# Fitting a helical minibinder to Rpo4

A binder for this site on Rpo4, a subunit of the archaeal DNA-directed RNA polymerase, has to cover a largely helical surface where aliphatic and aromatic side chains lie among charged and polar ones. Burying the greasy groups is favorable, but any polar group that loses its water along the way needs a new partner.

The target sequence is: MIGKEILEEKIIPQAEVREILEEILKNEEEPVYEQKVTLDFLRKFVKISREDAEKAIKELLNLSEKIKPKIAVKLVDLLPSDEDEVRAVFAKERFTLTNDEVGEILKVLDKYRPK

The starting design, a 94-residue minibinder, is: SEELARILFAALRNAIARLEAGNEDDREEIVEALLYVAAYLMELMDENDLFDPDDPEFVELFREAFDAVGRHGGPDFDDPEQQALYMRVKDRVQ

Computed backbone of the complex, before any changes:
């Protein structure tokens, strides 16, 4: 179908979504309420910069073949803070992370976690 | 526009993931945002012939949104607007 794209094929981190929405609303005379609610949500829950998010994603992808792009973006979007939260991100996967793998993930996330 | 719909799709997916991650301190705010984002995405899809309302990825996204809200206490039952938004999501996944 021309003009109907598969949206799920575009994997974008929420820091980029926030940045794009901020740019769109900057040029809007009267943003609709839903746009404002969405931006407020992103600003409260997505504190990482777009630059740091991209760096974190790249480092996560290099840790293990188990970490596919969609999972890497989800990790950076959620910034899990402990082992249980990391494992929850992988709950639908057909494999289990070792304790060492969870620790490596947390080290990368802690490096880029906003202070 | 198509860019806005893509952005809202990603924002909704993230709100669902945050709700499922179990951050109890922010649950009510996440549910509210989730429902408004879902409603806005549905409105854009309805207004734009470029989106197939039966596309499996959109249907699955709205189903995940409905299920996640239901698992985490549902909409604010004292807020008729949240209840109405939740029912709109339910209707989309039939």
């Amino acid at each position: 179908m021309i003009g109907k794209e598969i949206l799920e094929e575009k994997i974008i981190p929420q820091a980029e979504v926030r940045e794009i929405l901020e740019e769109i609303l900057k040029n809007e005379e009267e943003p609709v309420y839903e746009q404002k609610v969405t931006l407020d949500f992103l600003r409260k829950f997505v504190k990482i910069s777009r630059e740091d998010a991209e760096k974190a994603i790249k480092e996560l992808l290099n840790l293990s073949e188990k970490i596919k792009p969609k999972i890497a973006v989800k990790l950076v979007d959620l910034l899990p803070s402990d082992e249980d939260e990391v494992r929850a991100v992988f709950a639908k996967e057909r494999f289990t992370l070792t304790n060492d793998e969870v620790g490596e993930i947390l080290k990368v996330l802690d490096k880029y976690r906003p202070k | 526009s198509e860019e806005l719909a893509r952005i809202l799709f990603a924002a909704l997916r993230n709100a669902i993931a945050r709700l499922e991650a179990g951050n109890e301190d922010d649950r009510e705010e996440i549910v509210e945002a989730l429902l408004y984002v879902a409603a806005y995405l549905m409105e854009l899809m309805d207004e734009n012939d470029l989106f197939d309302p039966d596309d499996p990825e959109f249907v699955e996204l709205f189903r995940e949104a409905f299920d996640a809200v239901g698992r985490h206490g549902g909409p604010d039952f004292d807020d008729p607007e949240q209840q109405a938004l939740y029912m709109r999501v339910k209707d989309r996944v039939q």

Nothing here is measured in the lab: both the structures and the effects of the replacements are computer predictions. Each variant is made from, and compared with, the best design so far, called the reference.

## Helix 1 and the edge of helix 3

R18S, in binder helix 1, is expected to give a far weaker binder. The arginine lies against target F41, F45 and L78 and hydrogen-bonds to the backbone of target F45 and D77, bridging segments that are distant in sequence. Serine is probably too short to do this, although the variant has no reliable bound structure to inspect.

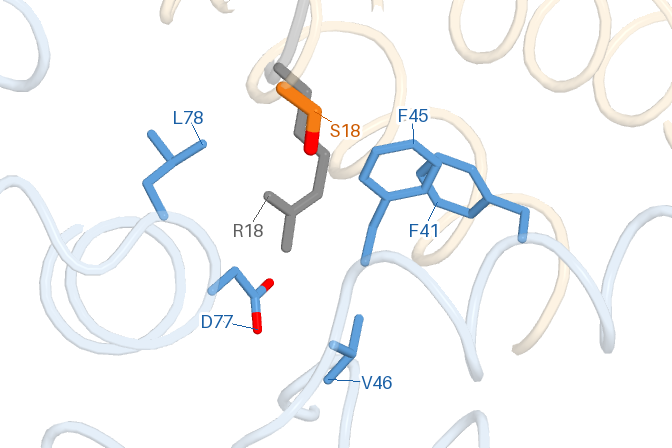
Binder R18S is shown with the old side chain in gray, the new one in orange, and target F41, F45, V46, D77 and L78 in blue. Only one of the repeated predictions is pictured each time, with dashes for its possible hydrogen bonds; the text counts only contacts that most of the models share.

Combining L8N with R18A, both in helix 1, is predicted to destabilize the complex severely. Binder L8 only grazes target T38, while R18 makes the bridge just described, and with both replaced the binder cannot be placed with confidence. Losing the arginine may be explanation enough, so we learn little about the asparagine.

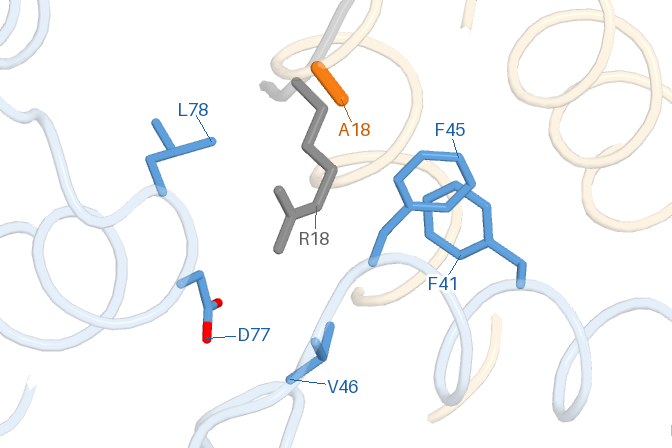
Binder R18A is shown beside target F41, F45, V46, D77 and L78.

F58G, in helix 3, leaves predicted binding about the same. The phenylalanine rests on target L7, which glycine hardly reaches, and binder E3 also loses its contact with target I20. Neither contact seems to contribute much, and the starting design remains the reference.

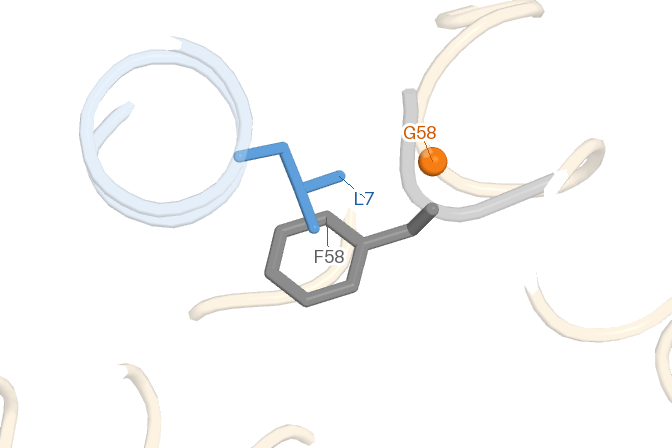
Binder F58G is shown next to target L7.

The helix 1 variant A11G is expected to be a much weaker binder. The alanine makes only glancing contact with target Q14, T38 and F41, yet without it no dependable binding mode emerges. Such light contacts hardly explain the effect. Glycine may loosen the helix, or the methyl group may fill a small space that helps seat it.

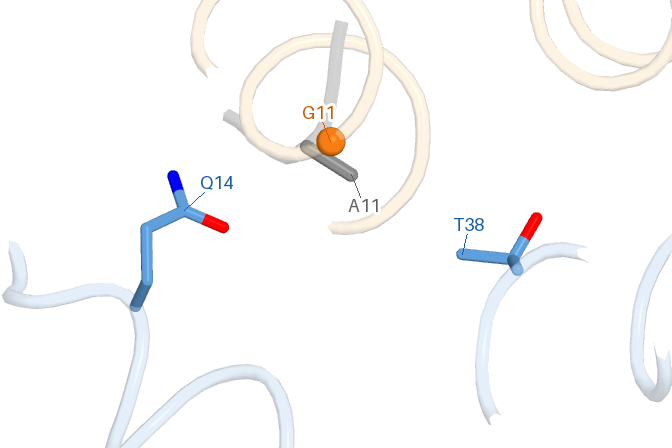
Binder A11G is shown with target Q14 and T38.

L8M is predicted to stabilize the complex greatly. Where leucine just brushes target T38, methionine settles against it, while binder E3 lets go of target I20. The longer, unbranched side chain can probably follow a surface that leucine cannot. This variant becomes the reference.

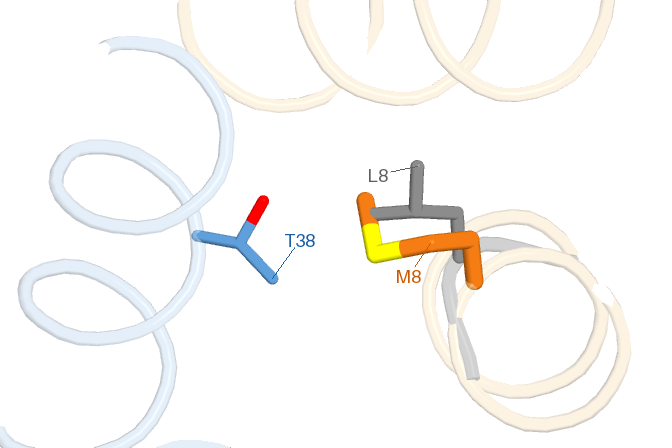
Binder L8M is shown alongside target T38.

Adding A21M, toward the end of helix 1, gives what is expected to be a far stronger binder. Alanine has no consistent partner, whereas methionine reaches target L78, P80 and E85, and binder N14 gains a hydrogen bond to target Q14. The likely benefit is extra buried nonpolar surface beside the patch held by binder R18. The reference now carries both methionines.

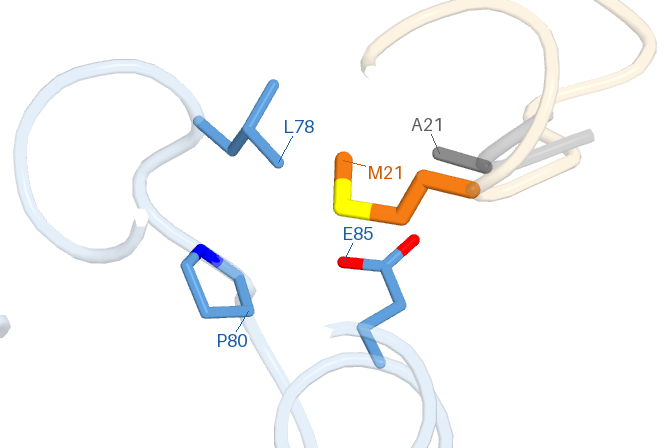
Binder A21M is shown with target L78, P80 and E85.

## The flank facing the target's N-terminal segment

R6I in helix 1, together with D55S in a loop, makes no appreciable difference to predicted stability. Binder position 6 trades contact with target I6 for target L7. The aspartate's hydrogen bond to the backbone of target K4 gives way to a faint touch from serine, and binder E57 picks up target E8. These shifts may cancel or may each be minor, and neither replacement is kept.

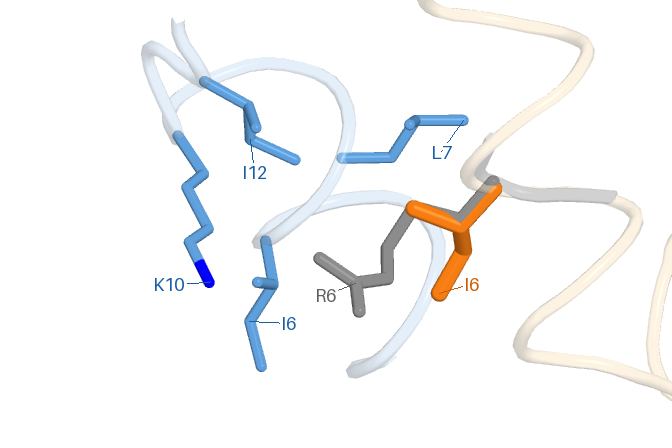
Binder R6I is shown among target I6, L7, K10 and I12.

With E57V, in helix 3, the design is expected to bind about as well as the reference. Valine lies against target L7 as glutamate does, so a greasier side chain brings no evident advantage. Elsewhere, binder D52 meets target M1, and binder N14 loses its hydrogen bond to target Q14. The reference stands.

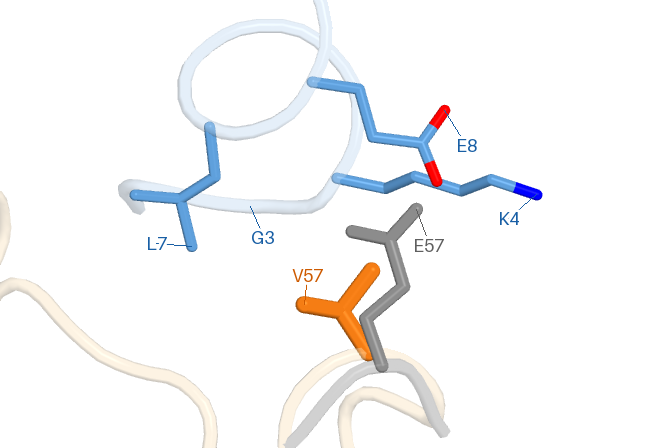
Binder E57V is shown with target G3, K4, L7 and E8.

The helix 1 pair F9D and A10V is predicted to destabilize the complex. Aspartate gives up the phenylalanine's contact with target L7, while valine keeps the backbone hydrogen bond to target Q14 and adds contact with target V17. The lost aromatic packing could be responsible, but both new residues are also poorer helix formers, and their effects cannot be separated.

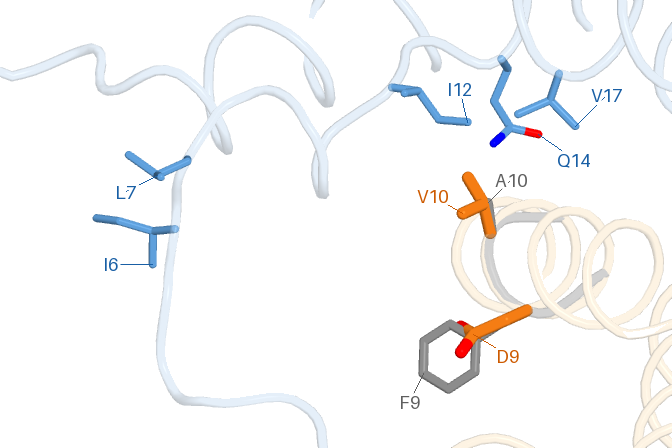
Binder F9D and A10V are shown with target I6, L7, I12, Q14 and V17.

A variant with E32H in helix 2 and F51L in a loop is expected to be a stronger binder. Histidine reaches target V37, where glutamate has no regular partner, and leucine drops the phenylalanine's contact with target I6. Binder Y36 leaves target V37, while binder I7 gains target L21 and binder A10 gains target V17. This suggests that helix 1 sits more snugly, though neither replacement can be credited alone. Both enter the reference.

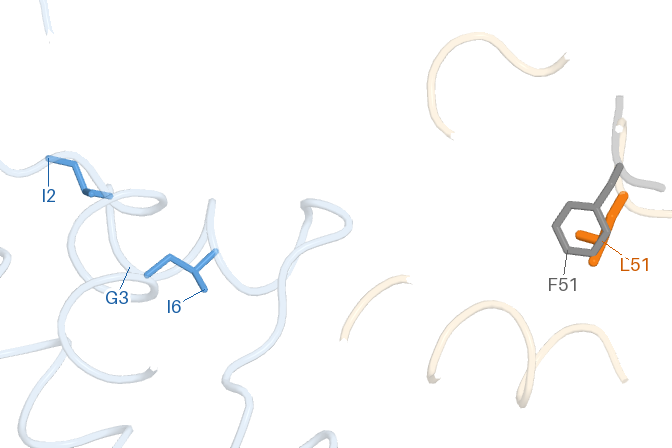
Binder F51L is shown near target I2, G3 and I6.

## The helix 1 and helix 2 face and its rim

A10M has essentially no effect on predicted binding and is not carried forward. Methionine preserves the backbone hydrogen bond to target Q14 and the contact with target V17, and extends to target I12. Meanwhile binder H32 comes away from target V37. There appears to be room for a longer side chain here, but no net reward.

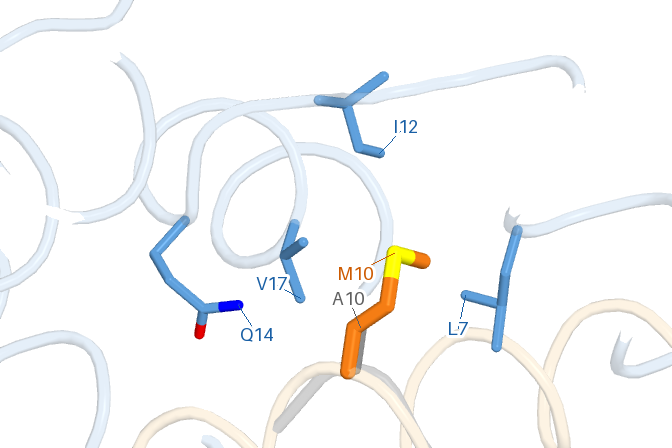
Binder A10M is shown with target L7, I12, Q14 and V17.

R18Y is predicted to destabilize the complex sharply. Like arginine, tyrosine touches target F41, F45 and L78 and hydrogen-bonds to the backbone of target F45 and D77, so the local partners do not explain the loss. Farther along the helix, binder E3, I7 and A10 lose target I24, L21 and V17, respectively. Arginine's charge and flexibility may suit the backbone carbonyls better, with the rigid ring fitting only at the expense of the rest of the helix.

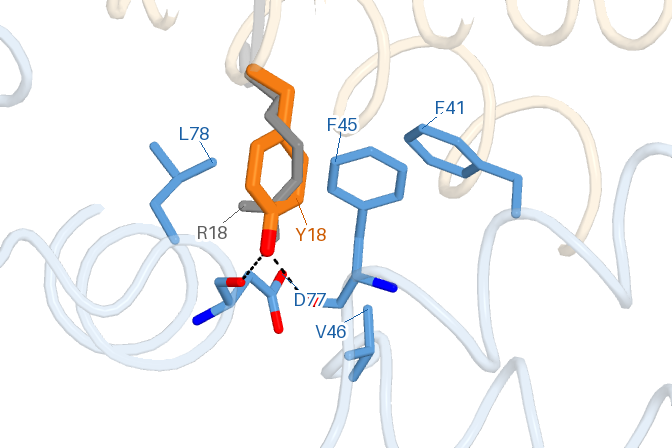
Binder R18Y is shown among target F41, F45, V46, D77 and L78.

Predicted stability is about unchanged by R6K. In this reference the arginine has no persistent target contact, while lysine keeps the charge and leans on target I2. That extra contact seems to be worth little, and arginine stays.

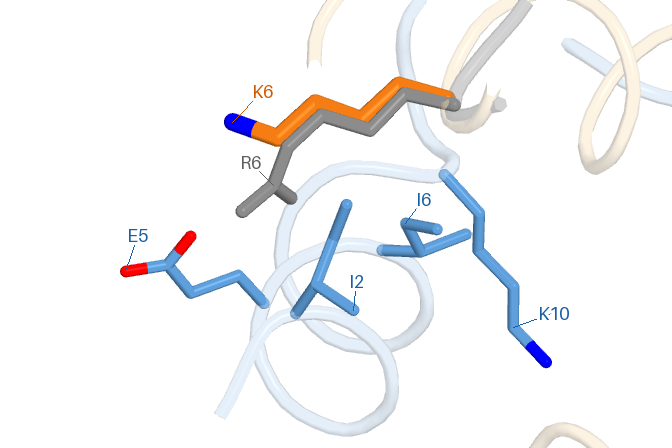
Binder R6K is shown with target I2, E5, I6 and K10.

The charge reversal E2R, at the start of helix 1, is expected to bind neither more strongly nor more weakly. Glutamate has no settled partner and arginine finds target I2, again suggesting that the target's N-terminus offers little. It is not adopted.

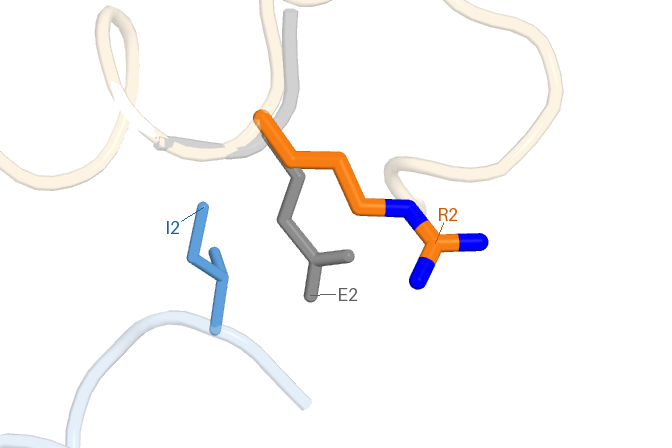
Binder E2R is shown next to target I2.

A17Y with R18A yields a variant expected to be a far weaker binder. Tyrosine keeps position 17's contact with target L78 and adds target K74, but alanine at 18 merely skims target F41 and L78, and the hydrogen bonds to the target backbone vanish. Binder E3, M8 and A10 also lose target I24, L21 and V17, respectively. Given the other replacements at 18, the missing arginine is the likelier cause, although A17Y is not tested alone.

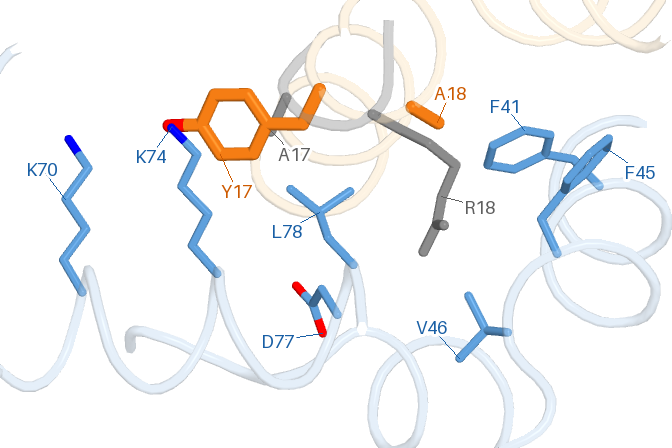
Binder A17Y and R18A are shown with target residues including F41, F45, K74, D77 and L78.

E29D, in helix 2, is predicted to leave the complex about as stable as before. The shorter acid no longer lies along target K44 and F45 but retains the salt bridge to K44, and binder F58 gains contact with target G3. Charge may matter more than length here. The reference keeps its glutamate.

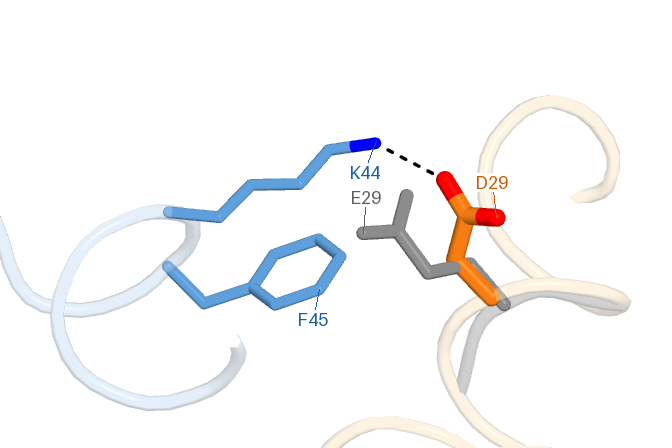
Binder E29D is shown beside target K44 and F45.

The E3Y variant is expected to be a weaker binder. Glutamate, early in helix 1, rests against target I24, whereas tyrosine sits on target I20. Binder I7 then loses target V17 and L21, and binder A10 also loses V17. Although a ring looks suited to this hydrophobic patch, its bulk may lift the neighboring side chains away.

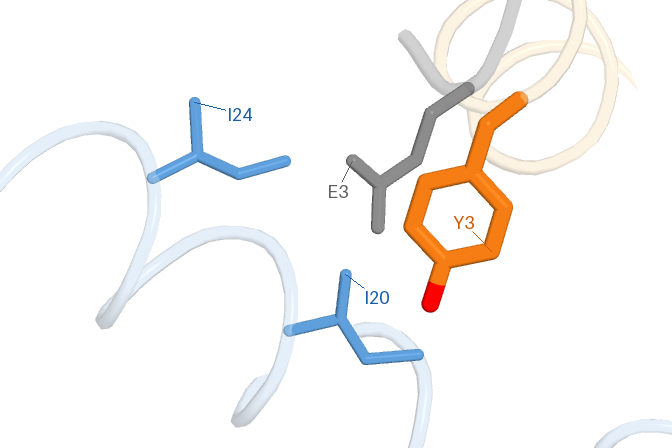
Binder E3Y is shown with target I20 and I24.

R13W, in the middle of helix 1, is predicted to destabilize the complex greatly. Neither side chain holds a steady contact with the target, so direct interactions do not account for it. Binder E3 and A10 lose target I24 and V17, and the hydrogen bond from binder N14 to target Q14 disappears. The added bulk or the lost charge may alter how the helix sits.

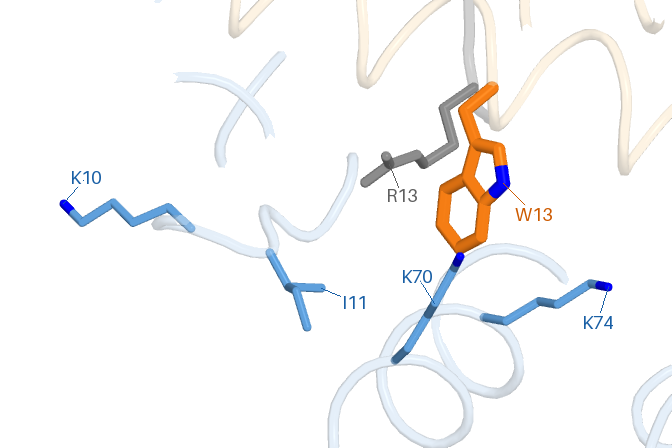
Binder R13W is shown with target K10, I11, K70 and K74.

## The interface as a whole

The best design carries L8M, A21M, E32H and F51L. Its interface is modelled with confidence, and it is expected to be a far stronger binder than the starting design.

Its sequence is: SEELARIMFAALRNAIARLEMGNEDDREEIVHALLYVAAYLMELMDENDLLDPDDPEFVELFREAFDAVGRHGGPDFDDPEQQALYMRVKDRVQ

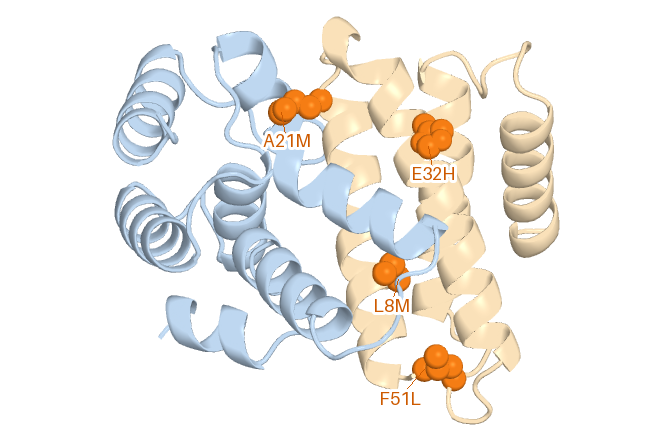
The whole final complex is shown with the target in pale blue, the binder in pale orange, and the side chains that differ from the start as orange spheres.

The predictions favor an arginine at binder position 18, lying across target F41, F45 and L78 and hydrogen-bonding to the target backbone. They also favor long, flexible, nonpolar side chains on either side of it along helix 1: binder M8 against target L21, Q35 and T38, and binder M21 against target L78, P80 and E85. Binder I7 and A10 cover the patch around target V17, and alanine is much preferred to glycine at binder position 11.

On helix 2, binder I30 and A33 supply nonpolar contact with target F41, and binder Y40 hydrogen-bonds to target Q35, although these positions are untested. Either acid at binder position 29 serves to pair with target K44, and binder H32 is favored in combination with L51 in the loop.

The models argue against replacing binder R18, placing a bulky aromatic at position 3 or 13, or combining aspartate at 9 with valine at 10. They are largely indifferent to added contacts with the target's N-terminal segment, and favor instead filling the nonpolar space along helix 1 while keeping that helix seated.